# Fitting a nanobody to an Aequorivita STAS/SEC14 protein

A lone tryptophan stands out among the leucines, isoleucines and lysines of a largely helical site on the target, a STAS/SEC14 domain-containing protein from Aequorivita. The binder was a nanobody that covered this site with its three CDR loops and part of its framework. All structures and binding outcomes here were computed, not measured.

Target sequence: MISSFTLADNIIGFIVDGPYDEGSVEKIQIEVNNKLEVYDKVSLYIEDTINADISLKAVIKSLPFKIKTGNRFDRVAVVTDRKWLQIVSTLEKLFFNAELRIFPTQQRLDAIQWISH

Starting nanobody: QWQLVESGGGLVQAGGSLRLSCTASGFLSDALFVGWYRQTAGNEREWVAFILEDDETYYADSVKGRFTISRDNAKNTVYLQMNSLKPEDTAVYYCAALTEDDGVSVHWGQGTPVTVSS

Co-folded model of the target and the binder:
Amino acid sequence: MISSFTLADNIIGFIVDGPYDEGSVEKIQIEVNNKLEVYDKVSLYIEDTINADISLKAVIKSLPFKIKTGNRFDRVAVVTDRKWLQIVSTLEKLFFNAELRIFPTQQRLDAIQWISH
Amino acid sequence: QWQLVESGGGLVQAGGSLRLSCTASGFLSDALFVGWYRQTAGNEREWVAFILEDDETYYADSVKGRFTISRDNAKNTVYLQMNSLKPEDTAVYYCAALTEDDGVSVHWGQGTPVTVSS
């Protein structure tokens, strides 16, 4: 299951606490696009939990949206303890004009503070 | 162990064409993502094009319409056809592949330099 929340007007968060599949990717796209109807740029916070079931293939399927929307992002925080997601996120950094930072879950509050500035 | 080797770089005049090749030691059909990146001195690498496992292709706005990425699994090679080259295309070009053979791995080639003169 993926949950969304608003941290600020132009900052949207997602928590992955279950399967991350094509439906999860679509939910992220819809909610980001809804924010972009009102704001020129948005910032993203994306966190996974120990209960998340994330496939590499699903992460790769999100790349086209990230690239198409990439100049509309300001800051992106990825909060994960999964080493393979940290590796993939480092590769994804190269697609963005936005700042992307990766945080372990014990630094969740640092990520929230960073994304809010 | 996966290795990537780029070739086909060189010096070309503006308006010219080059074809870069990226040959993998592993089976390229097993890569979920293969992409081309480029880097000028003093700057971070920027993406150019990539091709997914299902052969969908994507391009940076700066190269769209001029560059074409393709894959030949029989030759274990990904190509970047670069047409209508401009001086701003001058860079070292790298290929990268994302695989899930032994856990998730990103593999980079050594780079092939491309110089476009006016």
């Amino acid at each position: 299951m993926i949950s969304s929340f608003t941290l600020a007007d132009n900052i949207i968060g997602f928590i992955v606490d279950g399967p991350y599949d094509e439906g999860s990717v679509e939910k992220i796209q819809i909610e980001v696009n809804n924010k972009l109807e009102v704001y020129d740029k948005v910032s993203l916070y994306i966190e996974d939990t120990i209960n998340a079931d994330i496939s590499l293939k699903a992460v790769i399927k999100s790349l086209p949206f990230k690239i198409k929307t990439g100049n509309r992002f300001d800051r992106v925080a990825v909060v994960t303890d999964r080493k393979w997601l940290q590796i993939v996120s480092t590769l994804e950094k190269l697609f963005f004009n936005a700042e992307l930072r990766i945080f372990p879950t014990q630094q969740r509050l640092d990520a929230i503070q960073w994304i809010s500035h | 162990q996966w290795q990537l080797v780029e070739s086909g770089g060189g010096l070309v005049q503006a308006g010219g064409s080059l074809r870069l090749s990226c040959t993998a030691s592993g089976f390229l059909s097993d890569a979920l993502f293969v992409g081309w990146y480029r880097q000028t001195a003093g700057n971070e690498r920027e993406w150019v094009a990539f091709i997914l496992e299902d052969d969908e292709t994507y391009y940076a706005d700066s190269v769209k319409g001029r560059f074409t990425i393709s894959r030949d699994n029989a030759k274990n090679t990904v190509y970047l056809q670069m047409n209508s080259l401009k001086p701003e295309d001058t860079a070292v070009y790298y290929c990268a592949a994302l695989t899930e053979d032994d856990g998730v791995s990103v593999h980079w080639g050594q780079g092939t330099p491309v110089t476009v003169s006016s």

Residues are numbered sequentially along each chain, not by an antibody scheme. Each mutant was made from the current lead, meaning the best design so far.

## 1. L52Y

In the nanobody's CDR2, L52 lay against target I60 before becoming tyrosine. Predicted engagement of the target intensified greatly, and this mutant became the current lead.

Y52 kept that contact, reached target K61 and P64, and hydrogen-bonded to the I60 backbone. Binder D54 also gained a salt bridge with target K61. Tyrosine probably suited this spot because its ring could cover the helix surface while its hydroxyl found a polar partner.

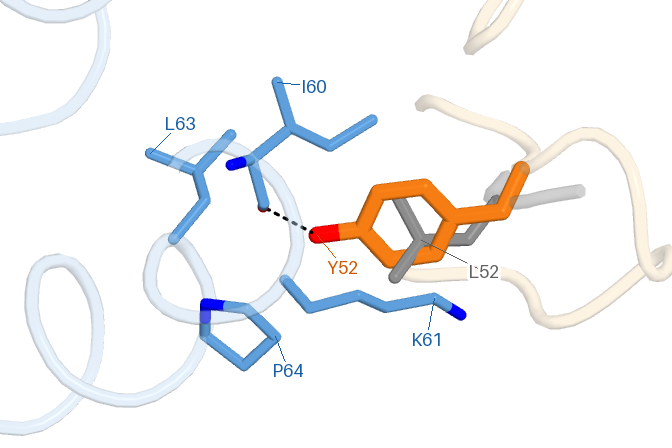
L52Y, with the old side chain in gray, the new one in orange, and target I60, K61, L63 and P64 in blue. The close-ups each come from a single predicted structure, whose polar contacts are dashed; a bond that most other predictions lack is treated as absent in the text.

## 2. V104P

Proline replaced V104, a CDR3 residue touching target L56 and W84. Modelled binding was far worse than that of the current lead. The proline touched the same two residues, so the contacts did not explain the drop.

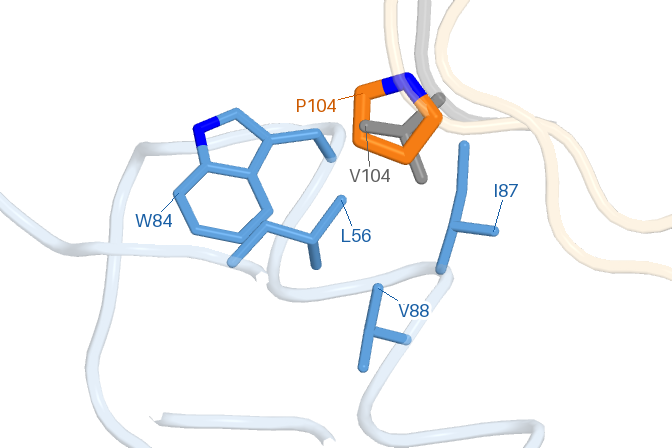
V104P beside target L56, W84, I87 and V88.

## 3. L98H

L98 in CDR3, which only grazed target I60 and V88, was changed to histidine. Expected affinity declined steeply, and the change was set aside. No reliable bound arrangement emerged, leaving no contacts to interpret.

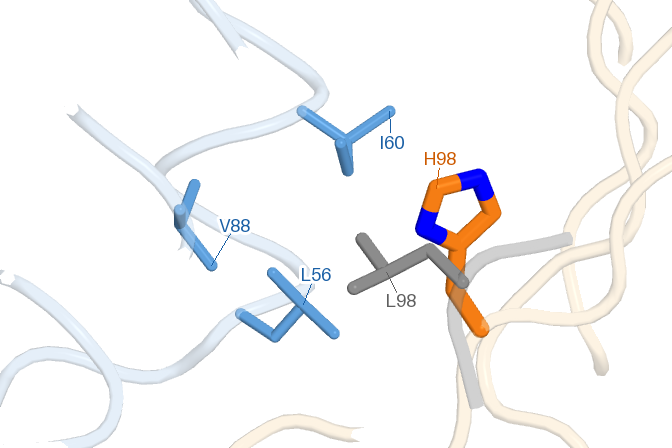
L98H with target L56, I60 and V88.

## 4. F33M

The ring of F33 in CDR1 rested on target L63 and L91, and methionine took its place. Computed engagement strengthened, so F33M joined L52Y in the current lead.

M33 contacted target L63 and F95, while binder L32 picked up target K57 and binder Y37 reached target L91. A flexible hydrophobic chain may have let its neighbors settle more closely than the rigid ring had.

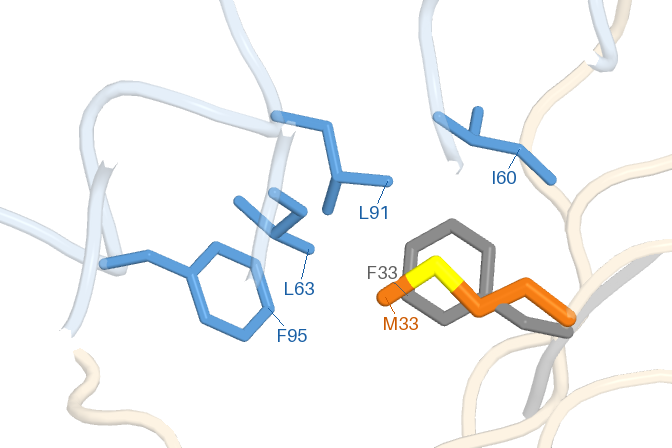
F33M among target I60, L63, L91 and F95.

## 5. Y52M

Methionine replaced binder Y52, which touched target I60, K61 and P64 and hydrogen-bonded to the I60 backbone. Predicted binding was much poorer than the current lead's.

M52 retained only the packing against I60. Hydrophobic character alone apparently could not substitute for the broad ring and its hydroxyl.

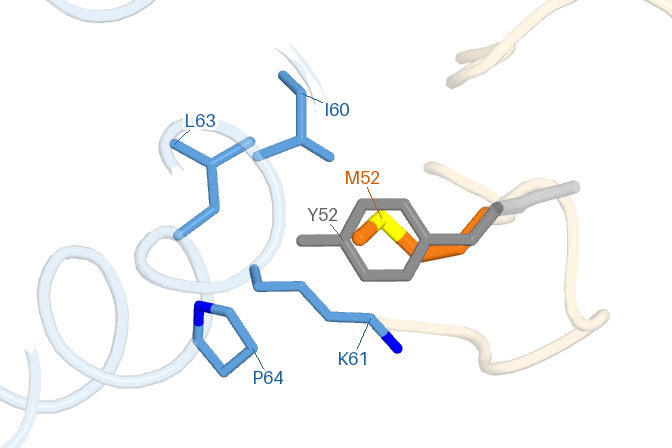
Y52M alongside target I60, K61, L63 and P64.

## 6. E100W

E100 in CDR3 leaned on target L56 and was exchanged for tryptophan. Modelled affinity fell sharply.

W100 still met L56, and binder V104 gained target I87. However, binder L32 lost target K57, and framework residues Y37 and W108 lost target L91. The bulky indole may have shifted the nanobody's seating.

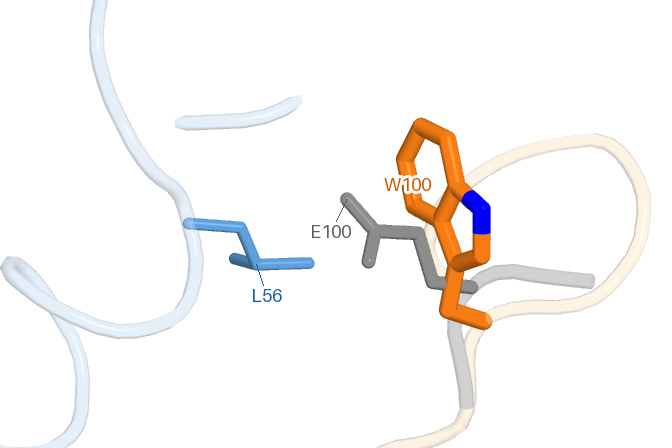
E100W next to target L56.

## 7. Y58V

This change shortened Y58, a CDR2 residue lying against target P64, to valine. Predicted engagement waned considerably.

V58 hardly reached the proline. Aromatic rings often stack well on proline, and a short branched side chain probably could not span the gap.

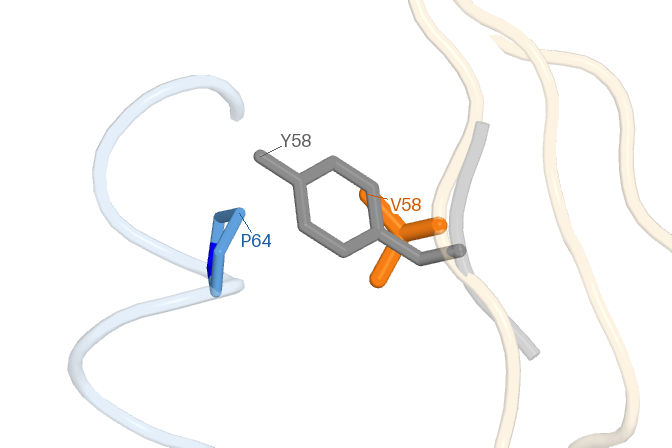
Y58V facing target P64.

## 8. L98H+V104P

Both changes fell in CDR3, where L98 skimmed target L56, I60 and V88, and V104 touched target L56 and W84. Computed binding was better than that of the current lead, and the pair was carried forward with L52Y and F33M.

H98 settled against target L56 and I60, while P104 kept valine's partners. Binder E100 gained a hydrogen bond to the target L56 backbone, binder M33 reached target I60, and framework E44 met target L94.

Each change had been very damaging alone, although those mutants still carried F33. Proline may have shaped the loop to accommodate histidine, with M33 possibly contributing as well.

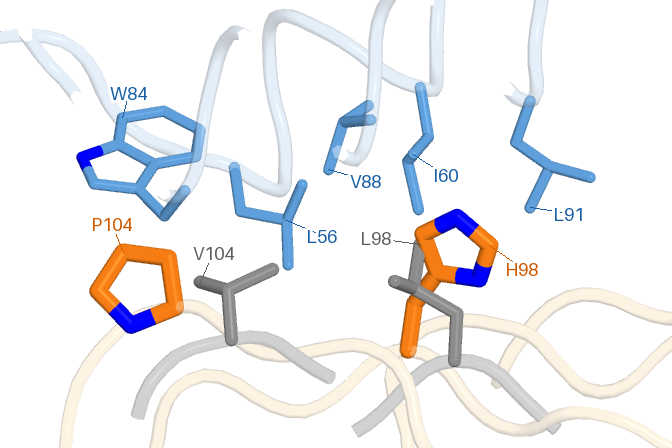
L98H+V104P with target L56, I60, W84, V88 and L91.

## 9. L32M+M33I

Two CDR1 neighbors changed together: L32 had contacted target L56, K57 and I60, and M33 had contacted target I60 and L63. Expected affinity dropped far below the current lead's.

The nanobody could not be placed with confidence. Isoleucine's branching near the backbone may have fitted poorly, but neither change could be blamed separately.

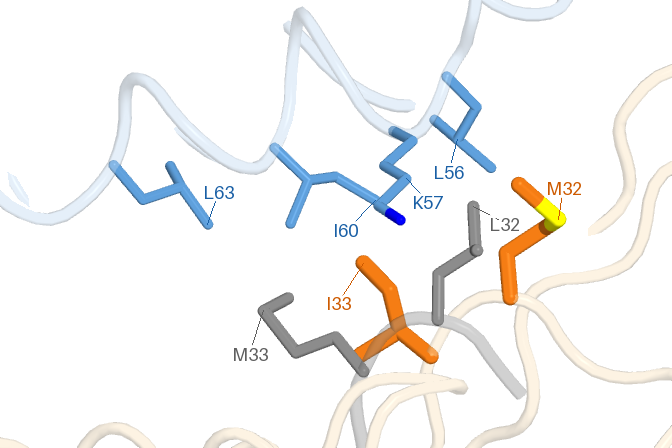
L32M+M33I near target L56, K57, I60 and L63.

## 10. P104I

Isoleucine replaced binder P104, which sat against target L56 and W84. Modelled engagement weakened drastically, and no dependable complex emerged. Since isoleucine is amply hydrophobic, the missing ingredient may have been proline's compact shape or backbone constraint.

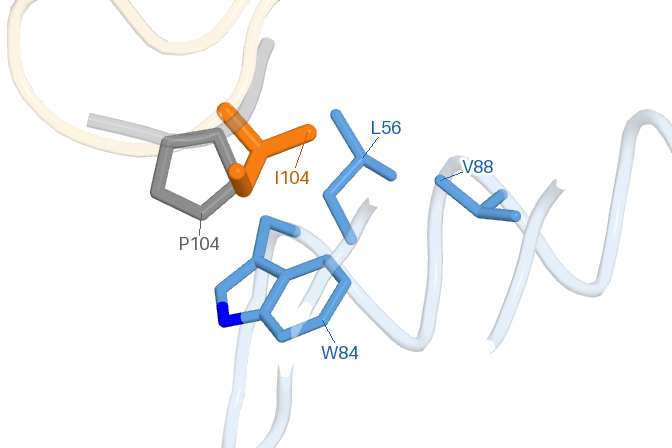
P104I beside target L56, W84 and V88.

## 11. Y52L

Binder Y52, then touching target I60 and P64 and hydrogen-bonded to the I60 backbone, reverted to leucine. Predicted binding was far worse than that of the current lead.

L52 only brushed those residues and could not form the side-chain hydrogen bond. Together with Y52M, this suggested that tyrosine's reach and hydroxyl mattered, without separating their contributions.

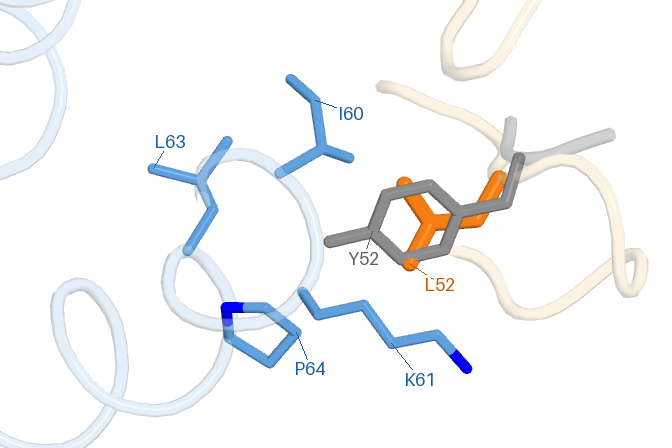
Y52L with target I60, K61, L63 and P64.

## 12. P104F

Phenylalanine was tried where binder P104 met target L56 and W84. Computed affinity showed a large decline.

The binding geometry was too uncertain to read. An aromatic ring near a tryptophan can look attractive, but here it apparently did not make up for removing proline.

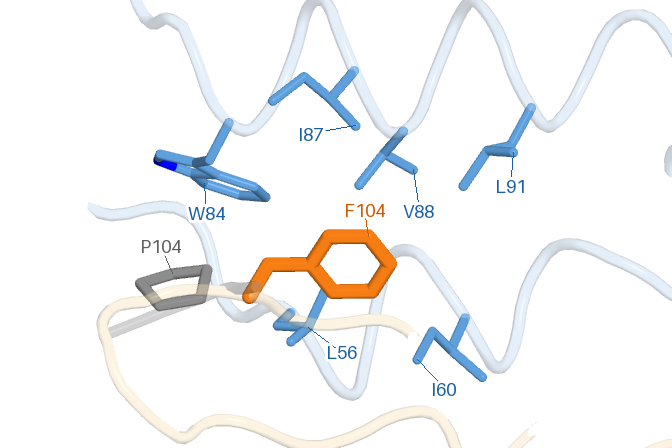
P104F among target L56, I60, W84, I87, V88 and L91.

## 13. M33F+D54E

Binder M33, in contact with target I60 and L63, returned to phenylalanine, while D54 in CDR2, at the fringe of target K61, became glutamate. Predicted engagement diminished severely.

No trustworthy placement was found. The result agreed with the earlier preference for methionine at position 33, though the longer acidic side chain could also have been responsible.

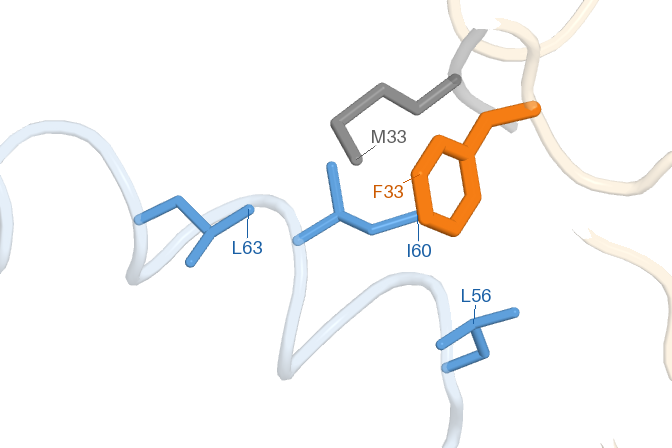
The M33F change near target L56, I60 and L63.

## 14. L32V+M33W

This mutant shrank binder L32, which lay across target L56, K57 and I60, and enlarged binder M33, next to target I60 and L63. Modelled binding was much weaker than the current lead's.

The bound orientation was again uncertain. Lost reach at position 32 and crowding at 33 were both plausible causes.

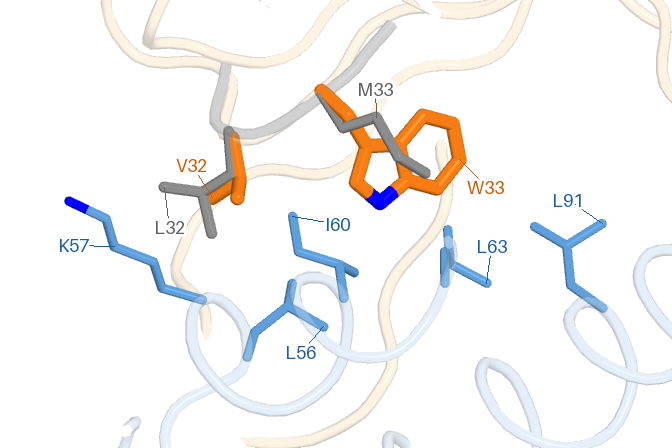
L32V+M33W laid onto the earlier design's pose, with target L56, K57, I60, L63 and L91.

## 15. S105V

Valine replaced S105, a CDR3 residue making only glancing contact with target L56. Expected affinity declined heavily.

V105 pressed against target L56 and W84, while binder P104 lost both. The added hydrophobic side chain seemed to displace its neighbor from the patch instead of extending the coverage.

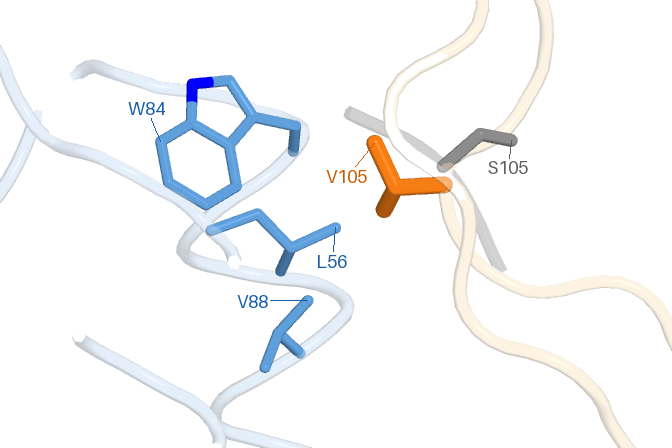
S105V beside target L56, W84 and V88.

## 16. T99Y

T99 in CDR3, scarcely in contact with target L56, became tyrosine. Predicted engagement persisted essentially unchanged, and the current lead kept threonine. Y99 remained just as marginal, suggesting that this side chain lay mostly outside the interface.

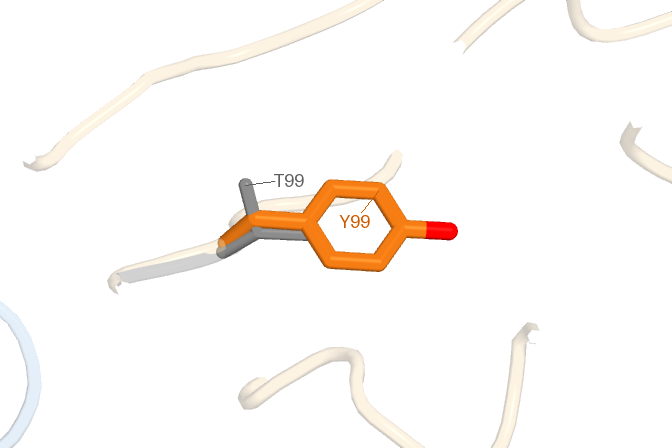
T99Y, with no target residue close enough to be drawn.

## 17. P104V

Binder P104, resting on target L56 and W84, went back to valine while H98 stayed. Computed binding was far poorer than that of the current lead.

V104 held no stable target contact, and target L56 lost binder H98 while gaining binder S105. This supported the idea that the histidine-containing loop relied on proline for its positioning.

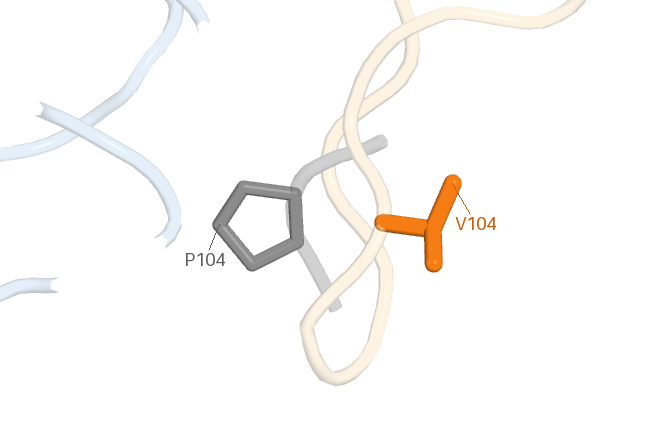
P104V, with the old binder laid onto the new pose and no target residue near enough to be drawn.

## 18. H98L

Binder H98, lying against target L56 and I60, reverted to leucine while P104 stayed. Predicted affinity declined, so histidine was retained.

L98 touched target L56 and L91 but no longer I60, and framework E44 lost target L94. With proline present, histidine's flat ring seemed the better fit beside L56 and I60.

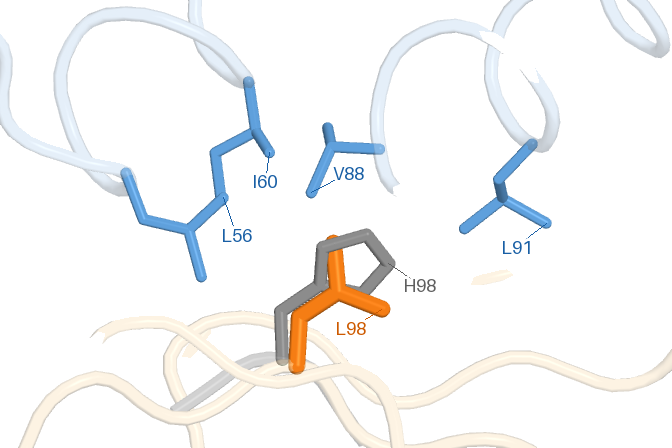
H98L with target L56, I60, V88 and L91.

## What the target wants

The best design overall was mutant 8, carrying F33M+L52Y+L98H+V104P. It was predicted to bind far better than the starting nanobody, with a confidently modelled interface.

Final nanobody: QWQLVESGGGLVQAGGSLRLSCTASGFLSDALMVGWYRQTAGNEREWVAFIYEDDETYYADSVKGRFTISRDNAKNTVYLQMNSLKPEDTAVYYCAAHTEDDGPSVHWGQGTPVTVSS

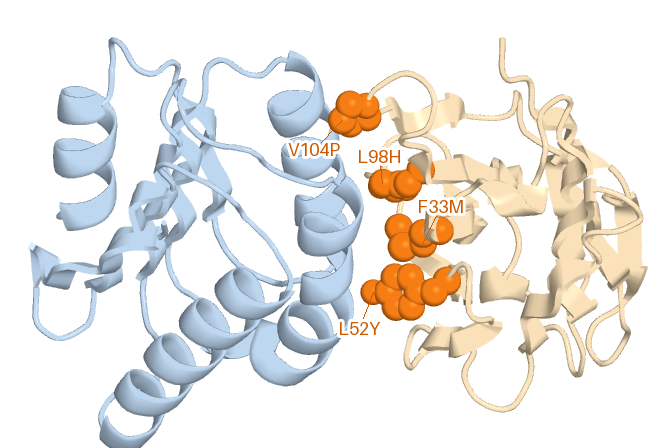
The whole final complex, with the target in pale blue, the binder in pale orange, and side chains that differ from the start as orange spheres.

The predictions favored broad hydrophobic coverage of the helices, supported by a few polar contacts. Binder aromatics Y37, W47, F50 and W108 together covered target L63, I67, L91, L94 and F95, while binder E53 formed a salt bridge with target K57. Those positions were never varied, so their preferences remained untested.

In CDR2, the predictions favored tyrosine at 52 to reach target P64 and the I60 backbone, and tyrosine at 58 against P64. In CDR1, they favored flexible methionine at 33 beside L32. In CDR3, they favored H98 and P104 as a pair over target L56, I60 and W84, with E100 hydrogen-bonding to the target backbone. Position 99 tolerated a larger residue without benefit.

They argued against aliphatic replacements at binder positions 52 and 58, tryptophan at 100, valine at 105, the paired substitutions tried around M33, and keeping either H98 or P104 without the other.